The target is RsbT co-antagonist protein RsbRD N-terminal domain-containing protein, from Bacteria.

Target sequence: MLLQEMLIENKGEILEVWVDRVLATYPEDGARIFKKEKNQFANPVGYAVKSSLWEVYALLFESETLEGLVPALNQLVKIRAVQEFIPSQAVSMAYKLKEVVKDFYHREKLADHEGWLTFEEKADILAYTLFDLYMASREQLHKTRLEEYRRGNPLLSEGGCCPSRLLPGNNAEKAKTLQNIL

Starting binder: SLLDRAEAIYEDATENADEDSLPEIRRKYREIFRLLRRARREGADASPKYQSILLNAQAEITILLMNQ

Backbone model:
């Protein structure tokens, strides 16, 4: 079986695991709520993760073109940027996809080296797109914060309820990685 | 409870987003964050409800203001 055929046949199972891995960057009990609540107005985080990853998967593996990749990711990346994920955690979705597909590749005992190279190229394009969108969103966030201070009644404060401190991956993975390199 | 009150205001804000003026929207989200800060001081920041409301509400209002 070719990797392309495996990706189509196992789409639902791969996406369930990929969604779970991305939601695991949130606090464990909160991630259960994000997975369960289907109302997009009550749970924009959970809705954005599920809908964006399903659309991205279709673009990467079921489409002849990657046209539409940016709009498919824009809302999700904007949410994660304003929640102040550290850069590596905020764009890690591409690496999580590689991990999940590699697990299925081994489970299905595939030997499709050319298919794997094509897959990795698509995952790299996803990573570059995530990085560019993340940086653009962070720039807009800083501009918006400056505008809020100019109003003299800022709503967007880091001091009171900073959500980034709730994000387990921001501290554990980043600190461990940097200590090993530095 | 503080979290029940914050949730009620968040639901009201999302239901009425199209009708509310920007000052009204800002007032609602300011009250949500005030309640969440009090709840955190009372030790509620490990609660799944606290985490869900904070993460969703902060993202929603920040993105709304970014799009202004």
């Amino acid at each position: 079986m070719l990797l392309q055929e495996m990706l189509i046949e196992n789409k639902g199972e791969i996406l369930e695991v990929w969604v779970d891995r991305v939601l695991a960057t949130y606090p464990e009990d909160g991630a259960r709520i994000f997975k369960k609540e289907k109302n997009q107005f009550a749970n924009p985080v959970g809705y954005a993760v599920k809908s964006s990853l399903w659309e991205v998967y279709a673009l990467l593996f079921e489409s002849e073109t990657l046209e539409g990749l940016v709009p498919a990711l824009n809302q999700l990346v904007k949410i994660r940027a304003v929640q102040e994920f550290i850069p590596s955690q905020a764009v890690s979705m591409a690496y999580k996809l590689k991990e999940v597909v590699k697990d299925f590749y081994h489970r299905e005992k595939l030997a499709d080296h050319e298919g794997w190279l094509t897959f990795e190229e698509k995952a790299d394009i996803l990573a570059y797109t995530l990085f560019d969108l993340y940086m653009a969103s962070r720039e807009q966030l800083h501009k918006t914060r400056l505008e809020e201070y100019r109003r003299g009644n800022p709503l967007l404060s880091e001091g009171g309820c900073c959500p980034s401190r709730l994000l387990p991956g921001n501290n554990a993975e980043k600190a461990k990685t940097l200590q090993n390199i530095l | 409870s503080l979290l029940d009150r914050a949730e009620a205001i968040y639901e009201d804000a999302t239901e009425n987003a199209d009708e509310d003026s920007l000052p009204e929207i800002r007032r609602k989200y300011r009250e949500i964050f005030r309640l969440l800060r009090r709840a955190r001081r009372e030790g509620a920041d490990a609660s799944p409800k606290y985490q869900s409301i904070l993460l969703n509400a902060q993202a929603e209002i920040t993105i709304l203001l970014m799009n202004q």

Every structure described here, and every verdict on binding, came from computation; none was measured at the bench.

## L55F

The first substitution was at L55, in the middle of the binder's third helix. In the starting design, which served as the first template, this leucine packed against the target's Y26, F34 and Q83, and its own backbone hydrogen-bonded to Q83. L55F put an aromatic ring in place of the branched aliphatic chain.

The variant was a poorer predicted binder, so the template stayed as it was. F55 still lay against F34 and Q83 and added V45 and L166, but it lost Y26 and the backbone hydrogen bond. Nearby, the binder's Q51 and L54 gave up their packing on the target's P27 and P163. Binder residue R37 gained a salt bridge with the target's E158, which evidently did not compensate. The likely reason is size: the ring was probably too bulky for a space that leucine filled well.

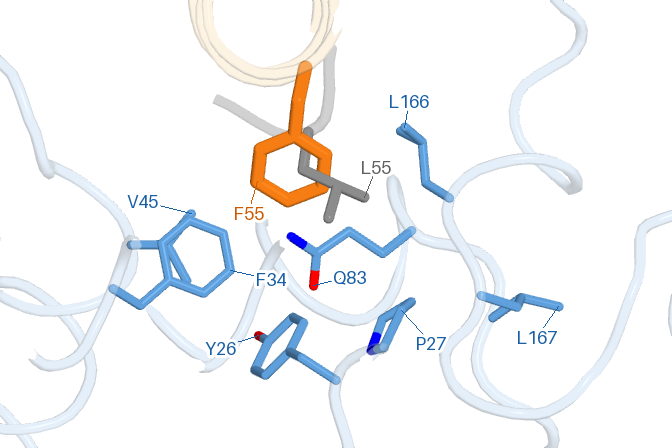
Close-up of L55F, with the old side chain in gray, the new one in orange and the target's Y26, P27, F34, V45, Q83, L166 and L167 in blue. Dashes in these pictures mark polar contacts in a single prediction; the discussion ignores those that don't recur across predictions.

## A46L

A46 sits in the loop leading into the third helix. In the template its small side chain came only marginally near the target's D29. A46L kept the position nonpolar but made it considerably larger.

This substitution was predicted to weaken binding, and the template was kept. The model did not settle on a trustworthy placement for the variant, so there are no new contacts worth reading. The old contact was too slight to explain the loss either. The result counts against leucine here without showing why.

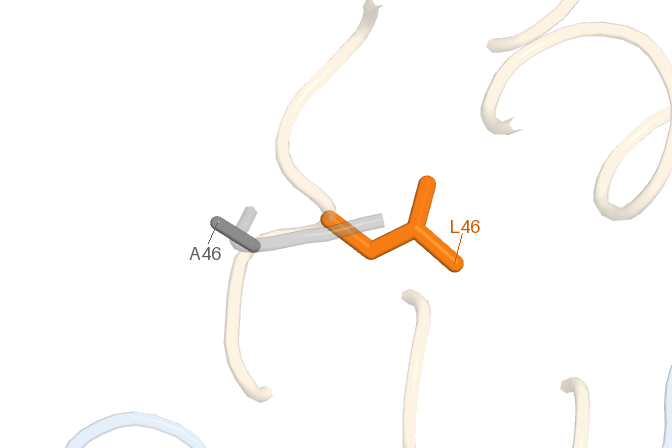
A46L laid onto the earlier design's pose, where no target residue lies close enough to be drawn.

## L54K

Next to L55 on the third helix, L54 packed against the target's C161, P163 and L166. L54K exchanged that greasy side chain for a long, positively charged one.

Predicted affinity decreased, and the template did not change. K54 kept only a faint touch on C161. Elsewhere, the binder's R40 lost its hydrogen bond to the backbone of G160, and R37 lost its packing on the same residue. A new hydrogen bond from the binder's N67 to the target's K78 did not make up for this. A charged group is probably a poor match for a largely nonpolar patch, since burying it there costs it water.

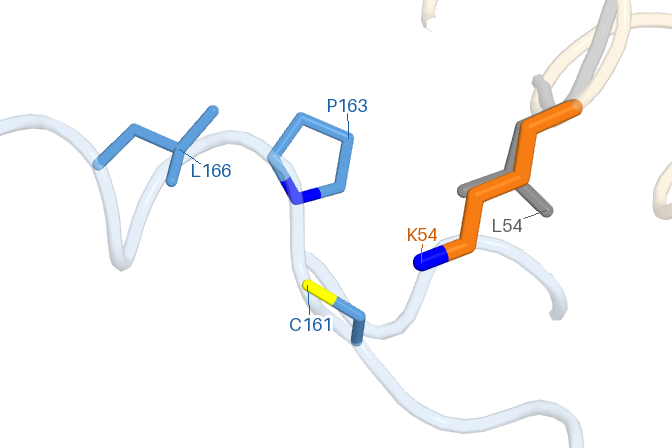
Close-up of L54K beside the target's C161, P163 and L166.

## P48L

P48 lies near the start of the third helix, where it packed on the target's D29 and I33. P48L replaced the rigid proline ring with a flexible leucine.

The modelled interaction was neither clearly stronger nor clearly weaker. With no gain to carry forward, P48 stayed. L48 packed on the same pair, D29 and I33, and the one listed loss was L55's packing on Q83. Both side chains are nonpolar and of moderate size, which may be why the exchange mattered so little.

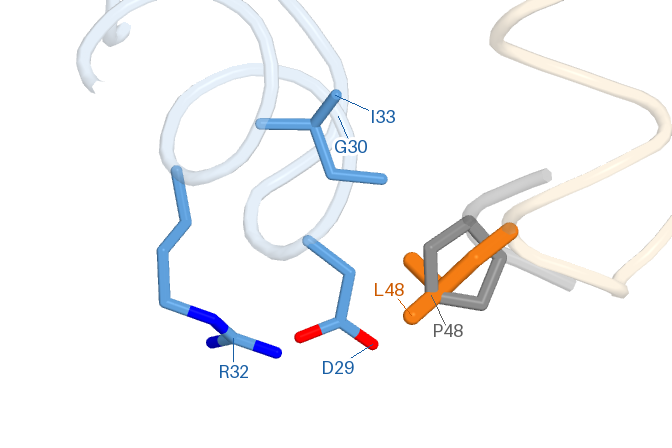
Close-up of P48L beside the target's D29, G30, R32 and I33.

## S52M + A59F

Here two substitutions arrived together, both on the third helix. S52 packed on the target's I33, while A59 only grazed I79, V82 and Q83. S52M introduced a long nonpolar chain, and A59F turned the smallest of side chains into a large ring.

The pair made a poorer predicted binder, and neither substitution was kept. The modelled placement was too uncertain to support any account of new contacts. Added bulk is a reasonable suspect, but this variant cannot say whether M52, F59 or the combination was responsible.

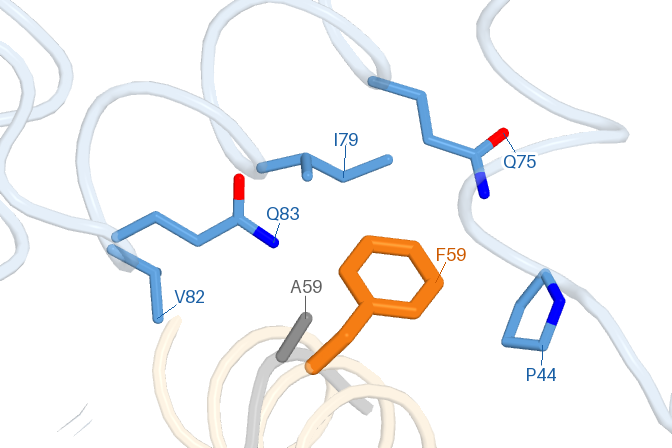
Close-up of A59F beside the target's P44, Q75, I79, V82 and Q83.

## N56Y

N56, also on the third helix, did polar work. Its side chain hydrogen-bonded to the backbone of the target's A42 and V45, and it packed on P44. N56Y swapped the compact amide for a much larger aromatic side chain.

The modelled interaction got weaker, so N56 remained in the template. Y56 packed on F34 and V45, but neither backbone hydrogen bond survived. The binder's Y10 also lost its hydrogen bond to the backbone of F41, though it gained packing on P44. The probable lesson is that nonpolar contact from the ring did not repay the lost hydrogen bonds.

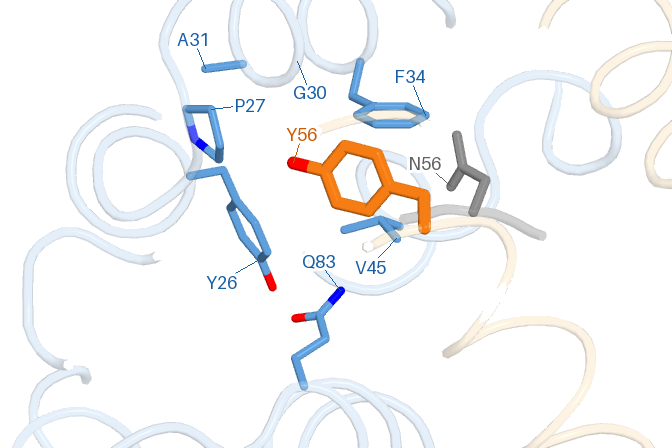
Close-up of N56Y beside the target's Y26, P27, G30, A31, F34, V45 and Q83.

## T62I

Further along the third helix, T62 packed on the target's V82 and L156. T62I removed a hydroxyl and left a fully nonpolar, branched side chain.

Predicted affinity was essentially unchanged, and T62 was retained. The binder shifted in the model: I62 kept V82, let go of L156, and picked up K78 and I79. The rearrangement brought a salt bridge between the binder's R37 and the target's E158, but cost N56 its hydrogen bond to the backbone of V45. Gains and losses may simply have balanced.

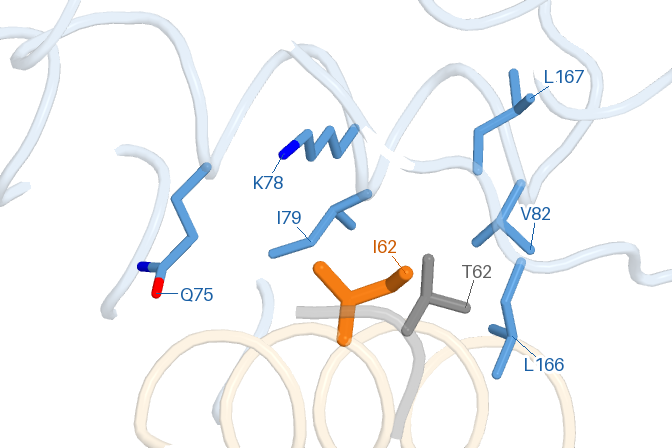
Close-up of T62I, with the old binder laid onto the new pose, beside the target's Q75, K78, I79, V82, L166 and L167.

## R37E + T62I

The same T62I substitution returned, now joined by R37E on the second helix. In the template, R37 packed on the target's G160, and T62 packed on V82 and L156. R37E reversed the charge at its position.

The double variant was predicted to weaken binding, and the template held. I62 touched the same residues as T62 had, while E37 made no lasting contact with the target. R40 lost its hydrogen bond to the backbone of G160, and L55 lost its backbone hydrogen bond to Q83. Because T62I alone had been neutral, suspicion falls on R37E. A negative charge near the target's E158 would be expected to repel it.

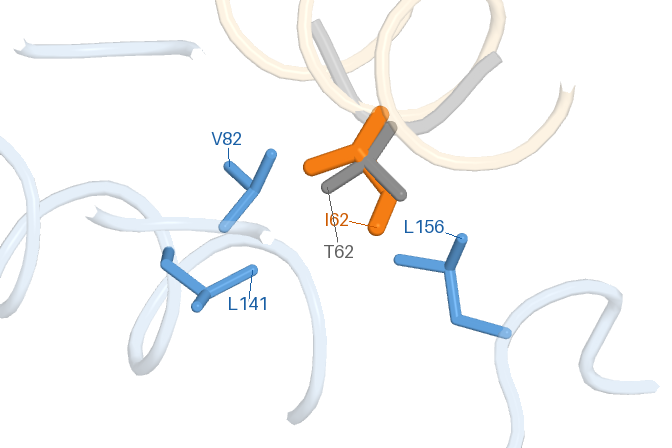
Close-up of T62I in the double variant, beside the target's V82, L141 and L156.

## R40Y

R40 sits near the end of the second helix, where its side chain hydrogen-bonded to the backbone of the target's G160. R40Y replaced a charged, flexible chain with an uncharged aromatic one.

This variant was a better predicted binder and became the new template, so Y40 was carried forward. The immediate contacts do not explain the gain: Y40 only brushed G160, the old hydrogen bond was gone, and R37 no longer packed on G160. One possible contribution is electrostatic, since the substitution removed a positive charge from the neighborhood of the target's R165.

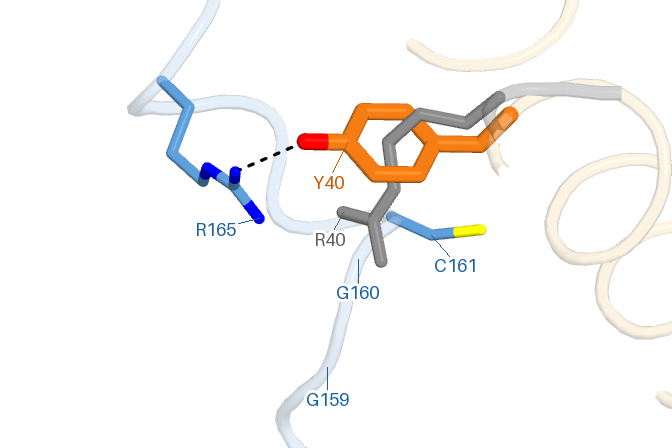
Close-up of R40Y beside the target's G159, G160, C161 and R165.

## R37M + L55I

With Y40 in place, the template's R37 packed on the target's C161. L55 touched Y26, F34, Q83, P163 and L166, and still made its backbone hydrogen bond to Q83. R37M removed a positive charge, and L55I moved the branch point of an aliphatic side chain closer to the backbone.

Predicted affinity decreased by a large margin, and neither substitution was adopted. The pose shifted. M37 barely reached C161, and I55 packed on P27, F34 and L167 without the hydrogen bond to Q83. Y10, S52 and L54 also lost packing on the target's A42, I33 and C161, respectively. The disruption around position 55 is conspicuous, but the two substitutions were not separated, so the blame cannot be assigned.

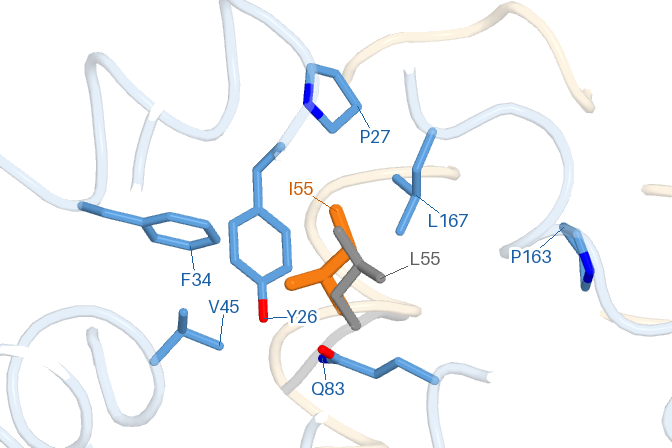
Close-up of L55I beside the target's Y26, P27, F34, V45, Q83, P163 and L167.

## R37K

R37 was then changed alone, from the same packing on the target's C161. R37K preserved the positive charge on a different side chain.

The modelled interaction stayed at about the same strength, and R37 stayed in the template. K37 had only a marginal touch on C161, so that packing seems to have been worth little. Retaining the positive charge near the target's acidic E158 may be why lysine was tolerated.

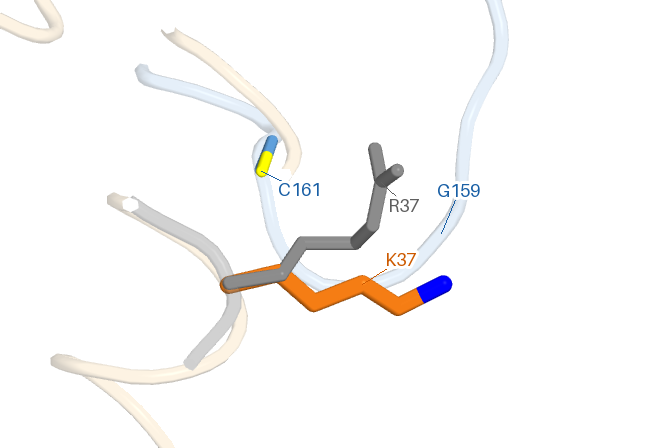
Close-up of R37K beside the target's G159 and C161.

## A44G + E60R

This pair joined two distant parts of the binder. A44, in the loop before the third helix, had no steady contact with the target. E60, on the third helix, packed on the target's P44. A44G removed a methyl group, and E60R reversed a charge while lengthening the side chain.

Together they were predicted to strengthen binding, and both G44 and R60 entered the template. G44 still made no steady contact. R60 packed on the target's F41 and hydrogen-bonded to its backbone, while the binder's Y10 gained a hydrogen bond to the backbone of A42. The new contacts make R60 the more visible candidate, but without the single substitutions, the credit remains shared.

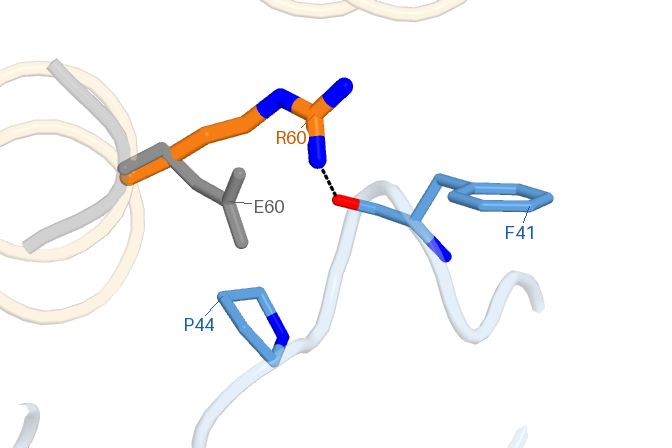
Close-up of E60R beside the target's F41 and P44.

## S52V

S52 came up again, this time alone, still packing on the target's I33. S52V exchanged a small polar side chain for a slightly larger nonpolar one.

Predicted affinity increased strongly, and V52 joined the template. Its own contacts were modest, only light touches on G30, I33 and F34. Elsewhere, the binder's R30 gained packing on P154, and F33 gained packing on E158 and G159, while Y10 lost its contacts with A42. These changes do not fully account for so large a gain. Valine's nonpolar character probably suits the surroundings of I33 and F34 better than serine's hydroxyl.

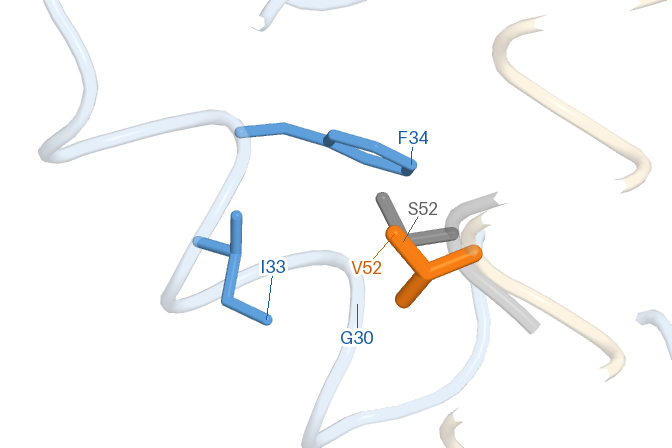
Close-up of S52V beside the target's G30, I33 and F34.

## Y10K + L36V

Y10, on the first helix, hydrogen-bonded through its side chain to the backbone of the target's F41. L36, on the second helix, had no steady target contact. Y10K replaced a ring with a charged chain, and L36V trimmed an aliphatic one.

The variant was a far poorer predicted binder, and both original residues stayed. K10 barely met A42, and V36 remained without a steady contact. The binder's R26 lost its hydrogen bond to the backbone of N153, R30 its packing on P154, and Y40 its packing on C162. Losing the tyrosine's hydrogen bond probably hurt, but a contribution from L36V cannot be excluded.

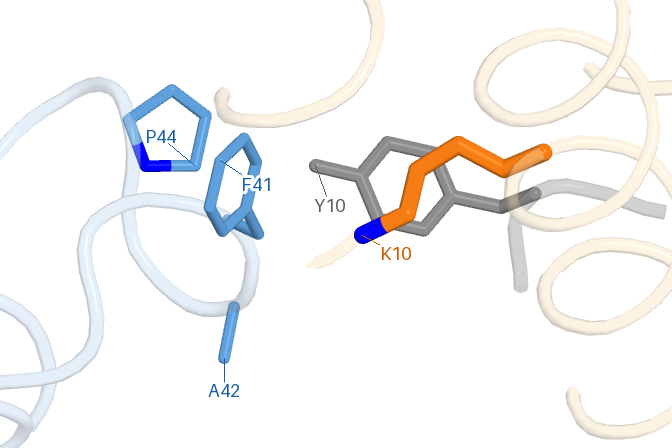
Close-up of Y10K beside the target's F41, A42 and P44.

## P48V + I63M

Both substitutions fell on the third helix. P48 packed on the target's D29, and I63 packed on Q75 and I79. P48V put in a branched nonpolar side chain, and I63M a longer, more flexible one.

The modelled interaction became much weaker, and the template was left alone. Yet V48 kept D29, and M63 kept Q75 and I79 while adding K78. The only listed loss was Y40's packing on C162. These contacts do not explain the size of the drop, nor do they show which substitution caused it.

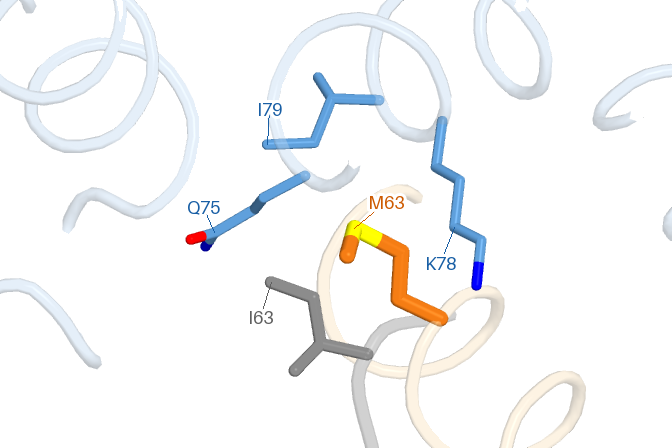
Close-up of I63M, with the old binder laid onto the new pose, beside the target's Q75, K78 and I79.

## A59I

A59, on the third helix, now packed on the target's P44 and I79. A59I kept the position nonpolar but added bulk.

Binding was predicted to weaken, and A59 was retained. I59 packed on the same two residues, but the binder shifted in the model. R26 and R30 lost their hydrogen bonds to the backbone of N153 and P154, and R26 came close to the target's like-charged R151. The larger side chain may have fitted only at the expense of contacts elsewhere.

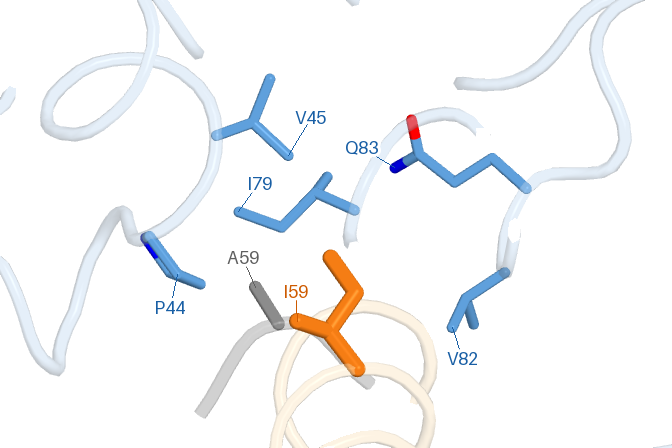
Close-up of A59I beside the target's P44, V45, I79, V82 and Q83.

## The design that emerged

The best predicted binder was the template carrying R40Y + A44G + E60R + S52V. Its predicted affinity was far better than that of the starting design, and its interface was modelled with confidence.

Final binder: SLLDRAEAIYEDATENADEDSLPEIRRKYREIFRLLRRAYREGGDASPKYQVILLNAQARITILLMNQ

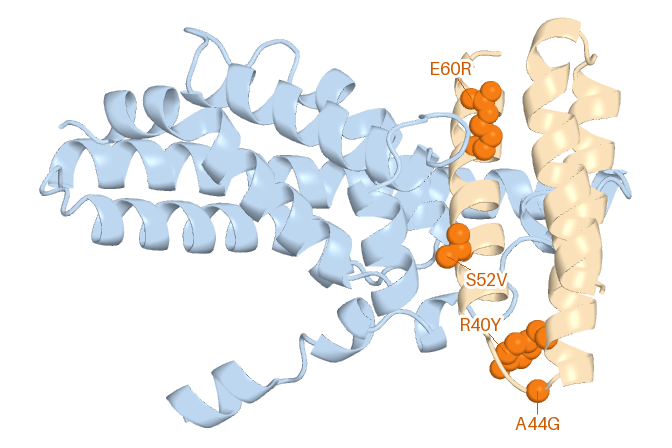
The whole final complex, with the target in pale blue, the binder in pale orange, and the side chains that differ from the start shown as orange spheres.

## What this target wants from a binder

The predictions favor a third helix that is nonpolar where it meets the target's nonpolar surface, with polar groups reserved for particular places. L54 and L55 anchor that helix. Lysine at 54 and phenylalanine at 55 were each predicted to weaken binding; isoleucine at 55 also fared badly, but only alongside R37M. Position 52 favored small, nonpolar valine over serine, while methionine there was tested only with A59F. Position 59 favored alanine: isoleucine alone was worse, and phenylalanine failed in company.

N56 should keep the side chain that hydrogen-bonds to the target's backbone at A42. Y10 likewise appears valuable for its hydrogen bond at F41, although its replacement was tested only with L36V. Arginine at 60 is promising beside F41, with the credit shared with A44G. At 40, tyrosine was favored over arginine; in the final model it packed on C162 and hydrogen-bonded to R165.

A positive charge suits position 37, where the final model paired R37 with the target's E158. Lysine was tolerated, and the evidence points against glutamate. R26 had a similar modelled partnership with E148, though it was never varied.

Other positions leave more room or more doubt. Leucine at 48 and isoleucine at 62 were roughly neutral when tried alone, whereas P48V + I63M was strongly unfavorable for reasons that remain unresolved. Overall, the predictions advise against charge in the nonpolar patch, extra bulk at 46 or 59, and trading N56's hydrogen bonds for a larger ring.